Nanobody mutations against a Selenomonas DUF1659 protein

The target is a DUF1659 domain-containing protein from Selenomonas.

Target sequence: MRVNQTTNLRIACVTGYDYDKEVCRNINLKVNPDASDEDLLFAANTIAGLQAFPVHSIDRYDNCDLTE

Starting nanobody: EVQLVESGGGLVQPGRSLTLSCAASGFISDNVMLGWYRQAPGKQRELVAAIFKNTPMWIDSVRGRFTISRDNAKNSIYLQMNSLRPEDTALYYCARFDELNYDDPNPHYWGQGTQVTVSS

A model of the two together, with the target as the first chain:
């Protein structure tokens, strides 16, 4: 049985370059597990626009514990 | 013209609670994302929590302590701040994003801020 469900939204924004490799800063947010991908994508792009940084990636991580 | 007015800040002892309010002029719809940012002296403004439709989001450092909520009937959002710590001391800003407009990209609005000071 799945218990203690958590969902994280990670927004990786490009903040610069080291040589020719992108350097990213992550914005990590806790969200409710029932949040839709569509709403999370909209929110992530909106938040990134406020930061004035290009978005490298937007990722959703769903985690839980298992019990008997 | 959207205007945002924050209130509810103050000086409190560690471990105490505050509720911040942000009243928006104009209609708040499902396409409006709202958030709370904070800026401590000498630091960059950082996102604390945001809400889109009924989906709240928050940074890890406030997990279990801060709760964002919205009341569309009152054109308001709230930040319930429990178990306050000295590192929460900052000027807290309300932020609003209207729906994306391809001819006027990234419209966003900020309040003037309300000061929260947590010290013994």
């Amino acid at each position: 049985m799945r218990v203690n469900q958590t969902t994280n939204l990670r927004i990786a924004c490009v903040t610069g370059y080291d040589y020719d490799k992108e350097v990213c800063r992550n914005i990590n947010l806790k969200v409710n597990p029932d949040a839709s991908d569509e709403d999370l994508l909209f929110a992530a792009n909106t938040i990134a626009g406020l930061q004035a940084f290009p978005v490298h990636s937007i990722d959703r991580y769903d985690n839980c514990d298992l019990t008997e | 013209e959207v205007q945002l007015v924050e209130s509810g800040g103050g000086l409190v002892q560690p471990g105490r609670s505050l509720t911040l309010s942000c009243a928006a002029s104009g209609f708040i719809s499902d396409n409006v994302m709202l958030g709370w940012y904070r800026q401590a002296p000498g630091k960059q403004r950082e996102l604390v929590a945001a809400i889109f439709k009924n989906t709240p989001m928050w940074i890890d450092s406030v997990r279990g302590r801060f709760t964002i909520s919205r009341d569309n009937a009152k054109n308001s959002i709230y930040l319930q701040m429990n178990s306050l710590r000295p590192e929460d001391t900052a000027l807290y800003y309300c932020a609003r994003f209207d729906e994306l407009n391809y001819d006027d990209p990234n419209p966003h609005y900020w309040g003037q801020g309300t000061q929260v000071t947590v010290s013994s």

All structures and binding effects described here are computed predictions, not measurements.

The first step makes K53Y and W58I in the starting nanobody, the initial template, and is predicted to be very harmful to binding. Binder K53 forms a salt bridge with target D39, while W58, also in CDR2, lies against target K30 and V31 and makes a backbone hydrogen bond to that lysine. The variant has no reliable pose, so the lost charge and ring are only possible causes.

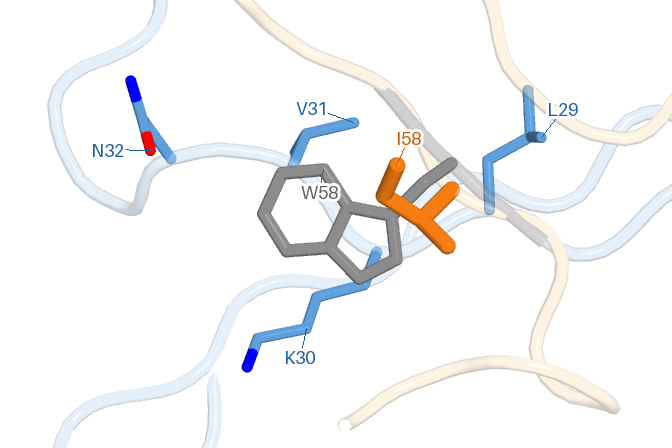
W58I near target L29, K30, V31 and N32, with the old side chain gray, the new one orange and target residues blue. Dashes in these pictures mark polar contacts in a single prediction; the text follows the consensus of the predictions, so the two can differ.

With F52H and W58I, the complex is likely looser than the template's. Binder F52, in CDR2, rests against D39 and F42 on the target helix. Polar histidine may suit that surface less well, but the pose is uncertain and W58I could also be responsible.

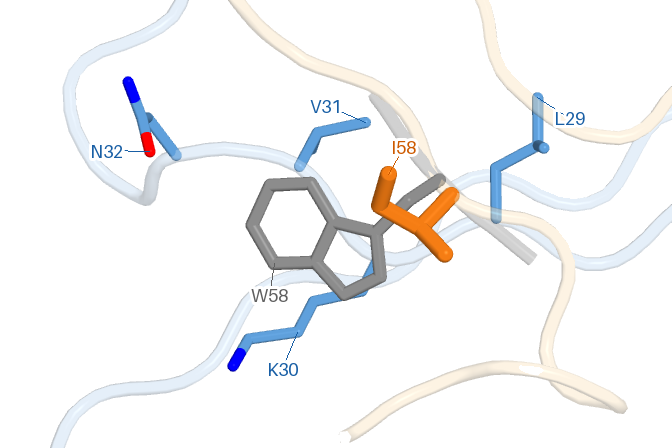
W58I beside target L29, K30, V31 and N32.

M33D with H108R computes as strongly negative for binding. In the template, M33 of CDR1 covers target A43, T46 and I47, and H108 of CDR3 meets target L50. No dependable pose emerges, though burying charges against this largely nonpolar surface would plausibly be costly.

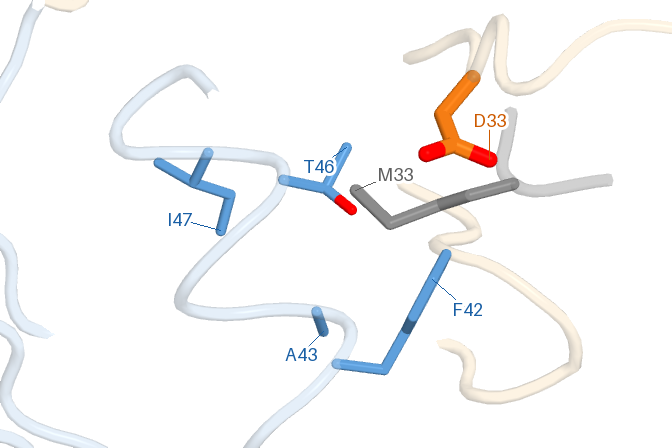
M33D facing target F42, A43, T46 and I47.

M57V and W58N likely make a looser binder. M57 of CDR2 reaches target L29, V31 and A43, spanning strand and helix. Shorter side chains may leave this region underfilled, but the variant cannot be placed with confidence.

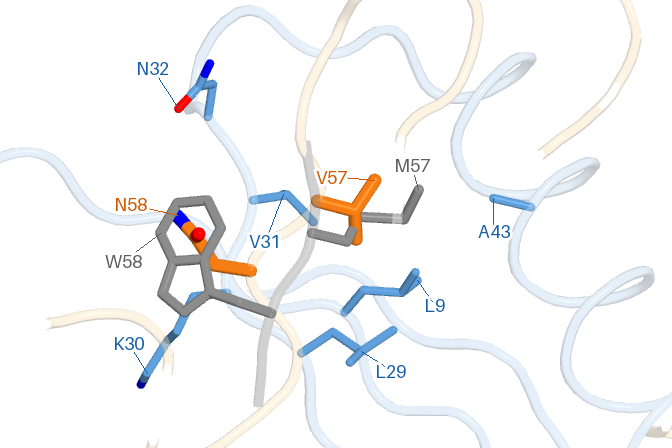
M57V and W58N, laid onto the earlier pose, near target L29, K30, V31 and A43.

The predicted verdict on F52Y with I59H is an impaired binder. Tyrosine adds a hydroxyl to the ring beside target D39 and F42, and histidine replaces a CDR2 residue that only grazes target N28 and L29. Without a trustworthy pose, neither mutation can be singled out.

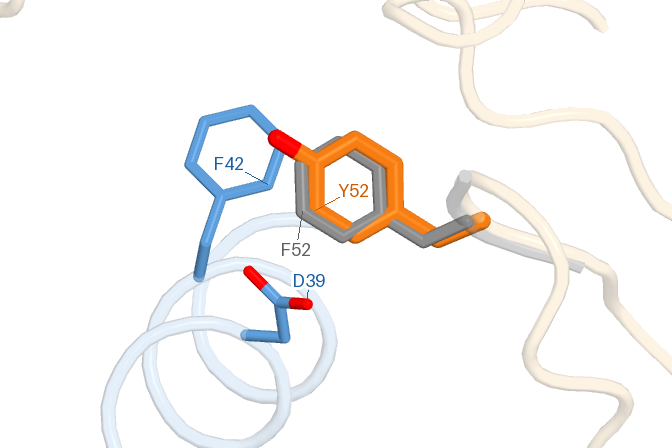
F52Y beside target D39 and F42.

With N31E, F52Y and T55N, the nanobody is expected to bind more avidly, and this variant becomes the template. Binder Y52 keeps the contacts with target D39 and F42. In CDR2, N55 settles against target A35, which threonine only brushed, while E31 in CDR1 gives up a faint contact with target F42. Credit cannot be divided, but the tolerance of tyrosine here casts suspicion on I59H in the previous step.

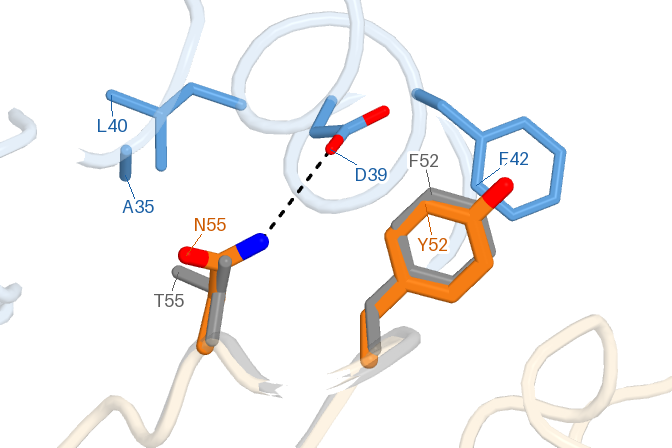
F52Y and T55N near target A35, D39, L40 and F42.

For modelled binding, P56L, W58Y and Y102R together are inconsequential, and the template stays. In CDR2, L56 trades proline's contact with target N32 for glancing ones, while binder N54 gains a backbone hydrogen bond to that residue. Binder Y58 keeps the bond to target K30, as a main-chain interaction allows. CDR3 position 102 makes no lasting contact either way.

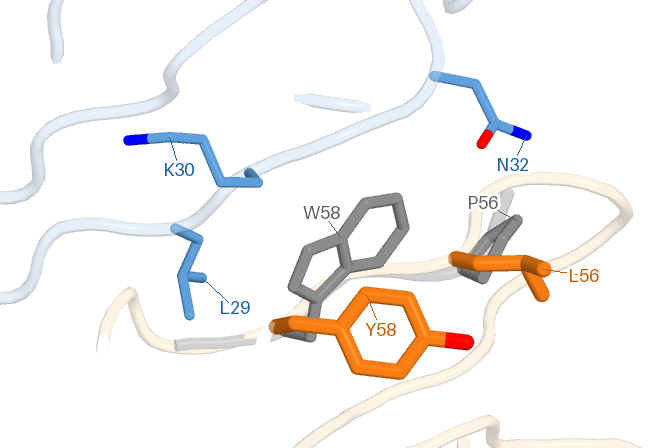
W58Y and P56L near target L29, K30 and N32.

With N55V and M57L, the complex is likely much looser than the template's. These mutations alter the contact with target A35 and the fit against target L29, V31 and A43. Branched leucine may fit less well than flexible methionine, although there is no reliable pose to check.

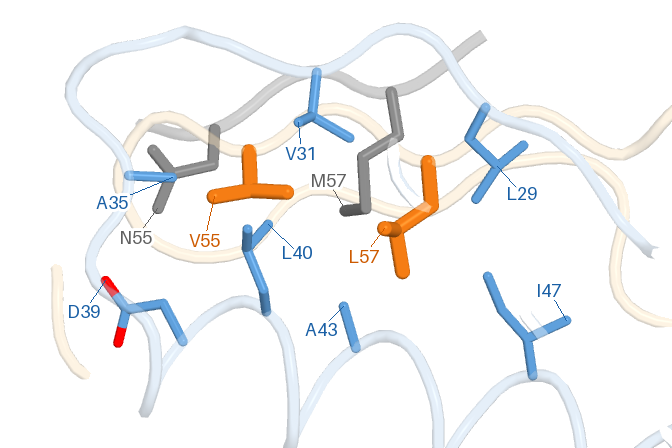
M57L and N55V near target L29, V31, A35 and A43.

N55T, E99S and Y102S compute as flat for binding and are not kept. Binder T55 only skims target A35, D39 and L40, S99 in CDR3 loses glutamate's contact with target F42, and position 102 stays unengaged. Neither diminished contact appears essential.

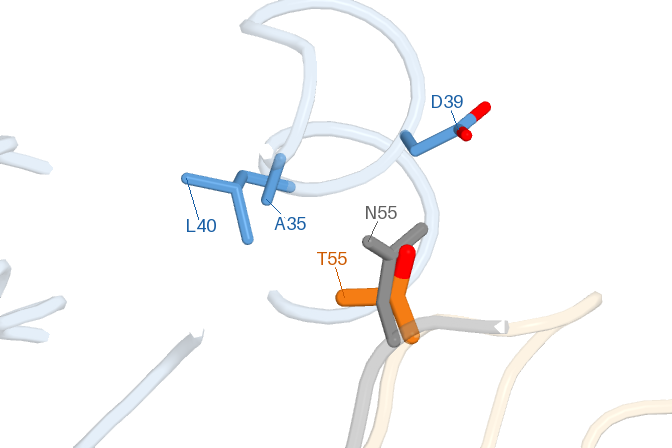
N55T beside target A35, D39 and L40.

P56L and W58Y on their own likely make the binder neither tighter nor looser, so the template is unchanged. The backbone bond to target K30 persists and binder N54 again bonds to target N32, while binder N55 slips off target A35. The similar result with and without Y102R suggests that the arginine contributes little.

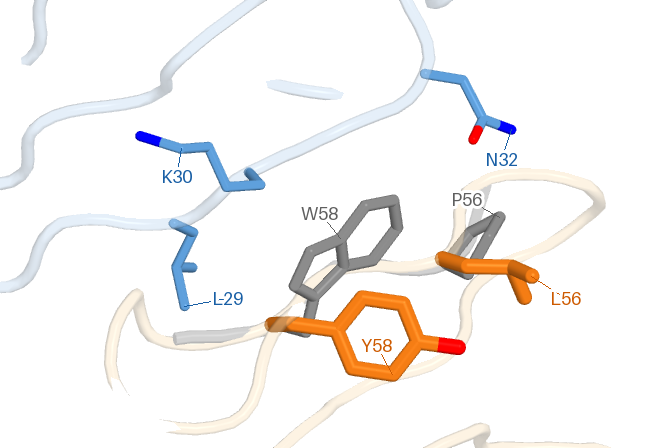
W58Y and P56L beside target L29, K30 and N32.

For Y52L with N55D, the prediction is an impaired binder. Binder L52 still meets target D39 and F42, and D55 gains a hydrogen bond to target N32, but it also brings a negative charge close to target D39. Repulsion or loss of the aromatic ring may outweigh the new bond. Binder P56 and R63 also lose their contacts with target N32 and K30, respectively.

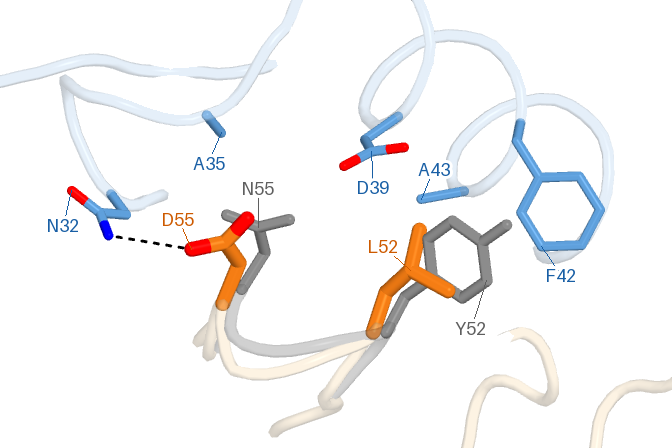
N55D and Y52L near target N32, A35, D39 and F42.

With I59V and F97G, the nanobody is predicted to bind more avidly, and both mutations enter the template. Binder V59 grazes target N28 and L29 just as isoleucine did. In CDR3, glycine gives up most of phenylalanine's contact with target T46 and L50, yet binder A95 now reaches target L50 and binder H108 reaches target G49. Removing the ring may let the helix sit closer, though this step does not isolate F97G.

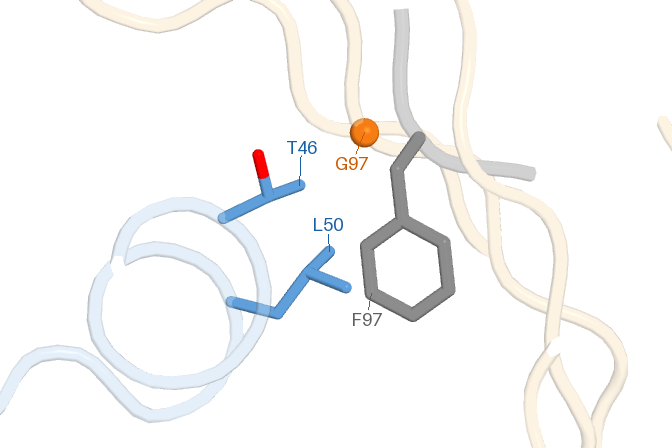
F97G facing target T46 and L50.

K53R, N55F and D98N together are predicted to harm binding. Binder R53 retains the salt bridge to target D39 but no longer lies snugly against it, and F55 spreads over target N32, D34 and A35, a rather polar loop for a phenyl ring. Either could be costly. In CDR3, position 98 stays marginal, and contact with target F42 passes from E99 to L100.

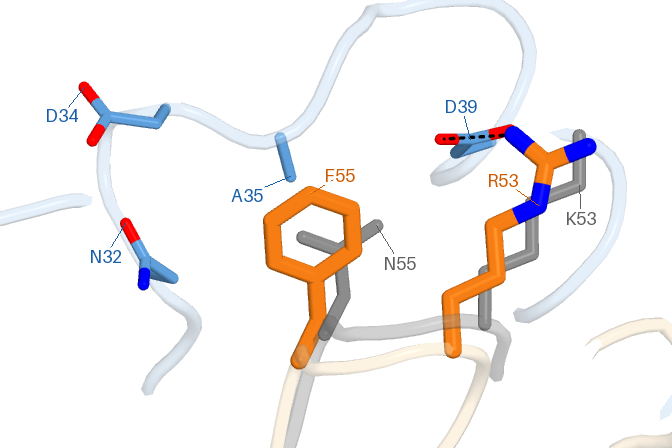
N55F and K53R near target N32, D34, A35 and D39.

M33L and W58Y likely make a tighter binder, which becomes the template. Binder L33 covers target A43, T46 and I47 as methionine did, and Y58 preserves the backbone bond to target K30. In the framework, Y37 gains a hydrogen bond to the backbone of target I47 and R45 a backbone hydrogen bond to target Q51, while A50 of CDR2 meets target I47. Since W58Y was neutral in earlier combinations, leucine seating the helix better is the more plausible cause.

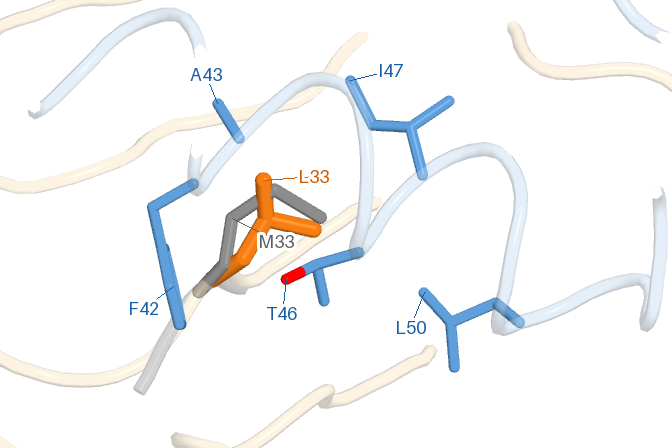
M33L among target F42, A43, T46, I47 and L50.

With N55V and M57L applied to this newer template, the complex is likely looser. Binder V55 and L57 reach the same target residues as their predecessors, but close contact is lost between binder A50 and target I47, and between binder K53 and target D39. The altered shapes may nudge CDR2 off the helix.

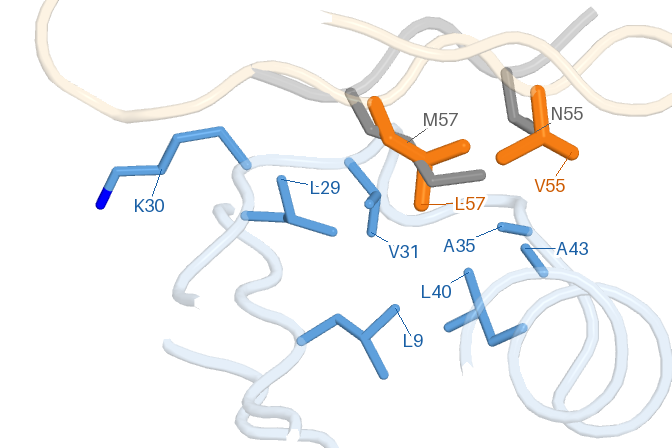
M57L and N55V beside target L29, V31, A35 and A43.

P56L, G97A and N106Q compute as strongly negative for binding. Binder position 56 remains peripheral, and position 106 in CDR3 has no stable contact before or after. Binder A97 now presses on target L50, while binder A95 loses that residue and binder A50 loses target I47. The added methyl is the leading suspect, perhaps holding the helix away as phenylalanine may have done.

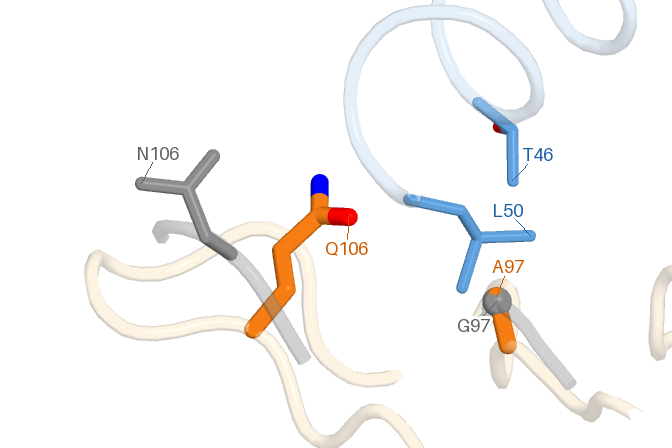
G97A and N106Q, shown with target T46 and L50.

The predicted verdict on V59I with E99Y is an equivalent binder, and the template stands. Binder position 59 still only brushes the target strand. Binder Y99 reaches target F42, N45 and T46, with a backbone hydrogen bond to the last, and binder L100 also meets target F42. However, the hydrogen bonds from binder Y37 and R45 and the contact from binder A50 disappear, so gains and losses may cancel.

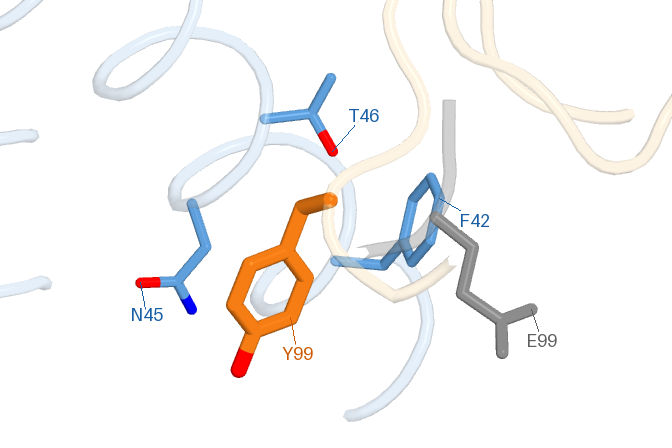
E99Y near target F42, N45 and T46, with the old binder laid onto the new pose.

The best design is the template formed by the M33L and W58Y step. It carries N31E, M33L, F52Y, T55N, W58Y, I59V and F97G, has a confidently modelled interface, and is predicted to bind far better than the starting nanobody.

Final nanobody: EVQLVESGGGLVQPGRSLTLSCAASGFISDEVLLGWYRQAPGKQRELVAAIYKNNPMYVDSVRGRFTISRDNAKNSIYLQMNSLRPEDTALYYCARGDELNYDDPNPHYWGQGTQVTVSS

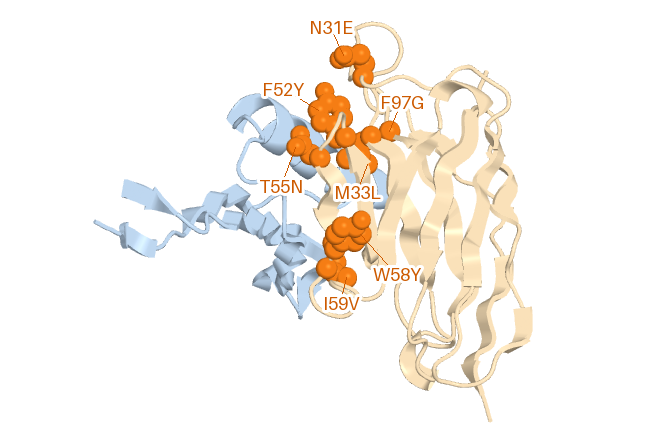
The final complex, with the target pale blue, the binder pale orange and side chains that differ from the start as orange spheres.

The predictions favor a close, mostly nonpolar fit along the target helix. Leucine at binder position 33 covers target A43, T46 and I47, while binder Y37, A95, H108 and W110 surround target L50, with glycine at 97 apparently making room. In CDR2, they favor tyrosine or phenylalanine at 52 against target F42, lysine at 53 for target D39, a small neutral polar residue at 55, and methionine at 57 against target L29, V31 and A43. Either tyrosine or tryptophan at 58 supports the backbone bond to target K30.

The changes to avoid, all inferred from combined mutations, are charges at binder positions 33 and 108, branched residues at 57, nonaromatic residues at 58, acidic or hydrophobic residues at 55, and even a methyl at 97. Extra contacts bring no predicted gain when they disturb the fit around target I47 and L50.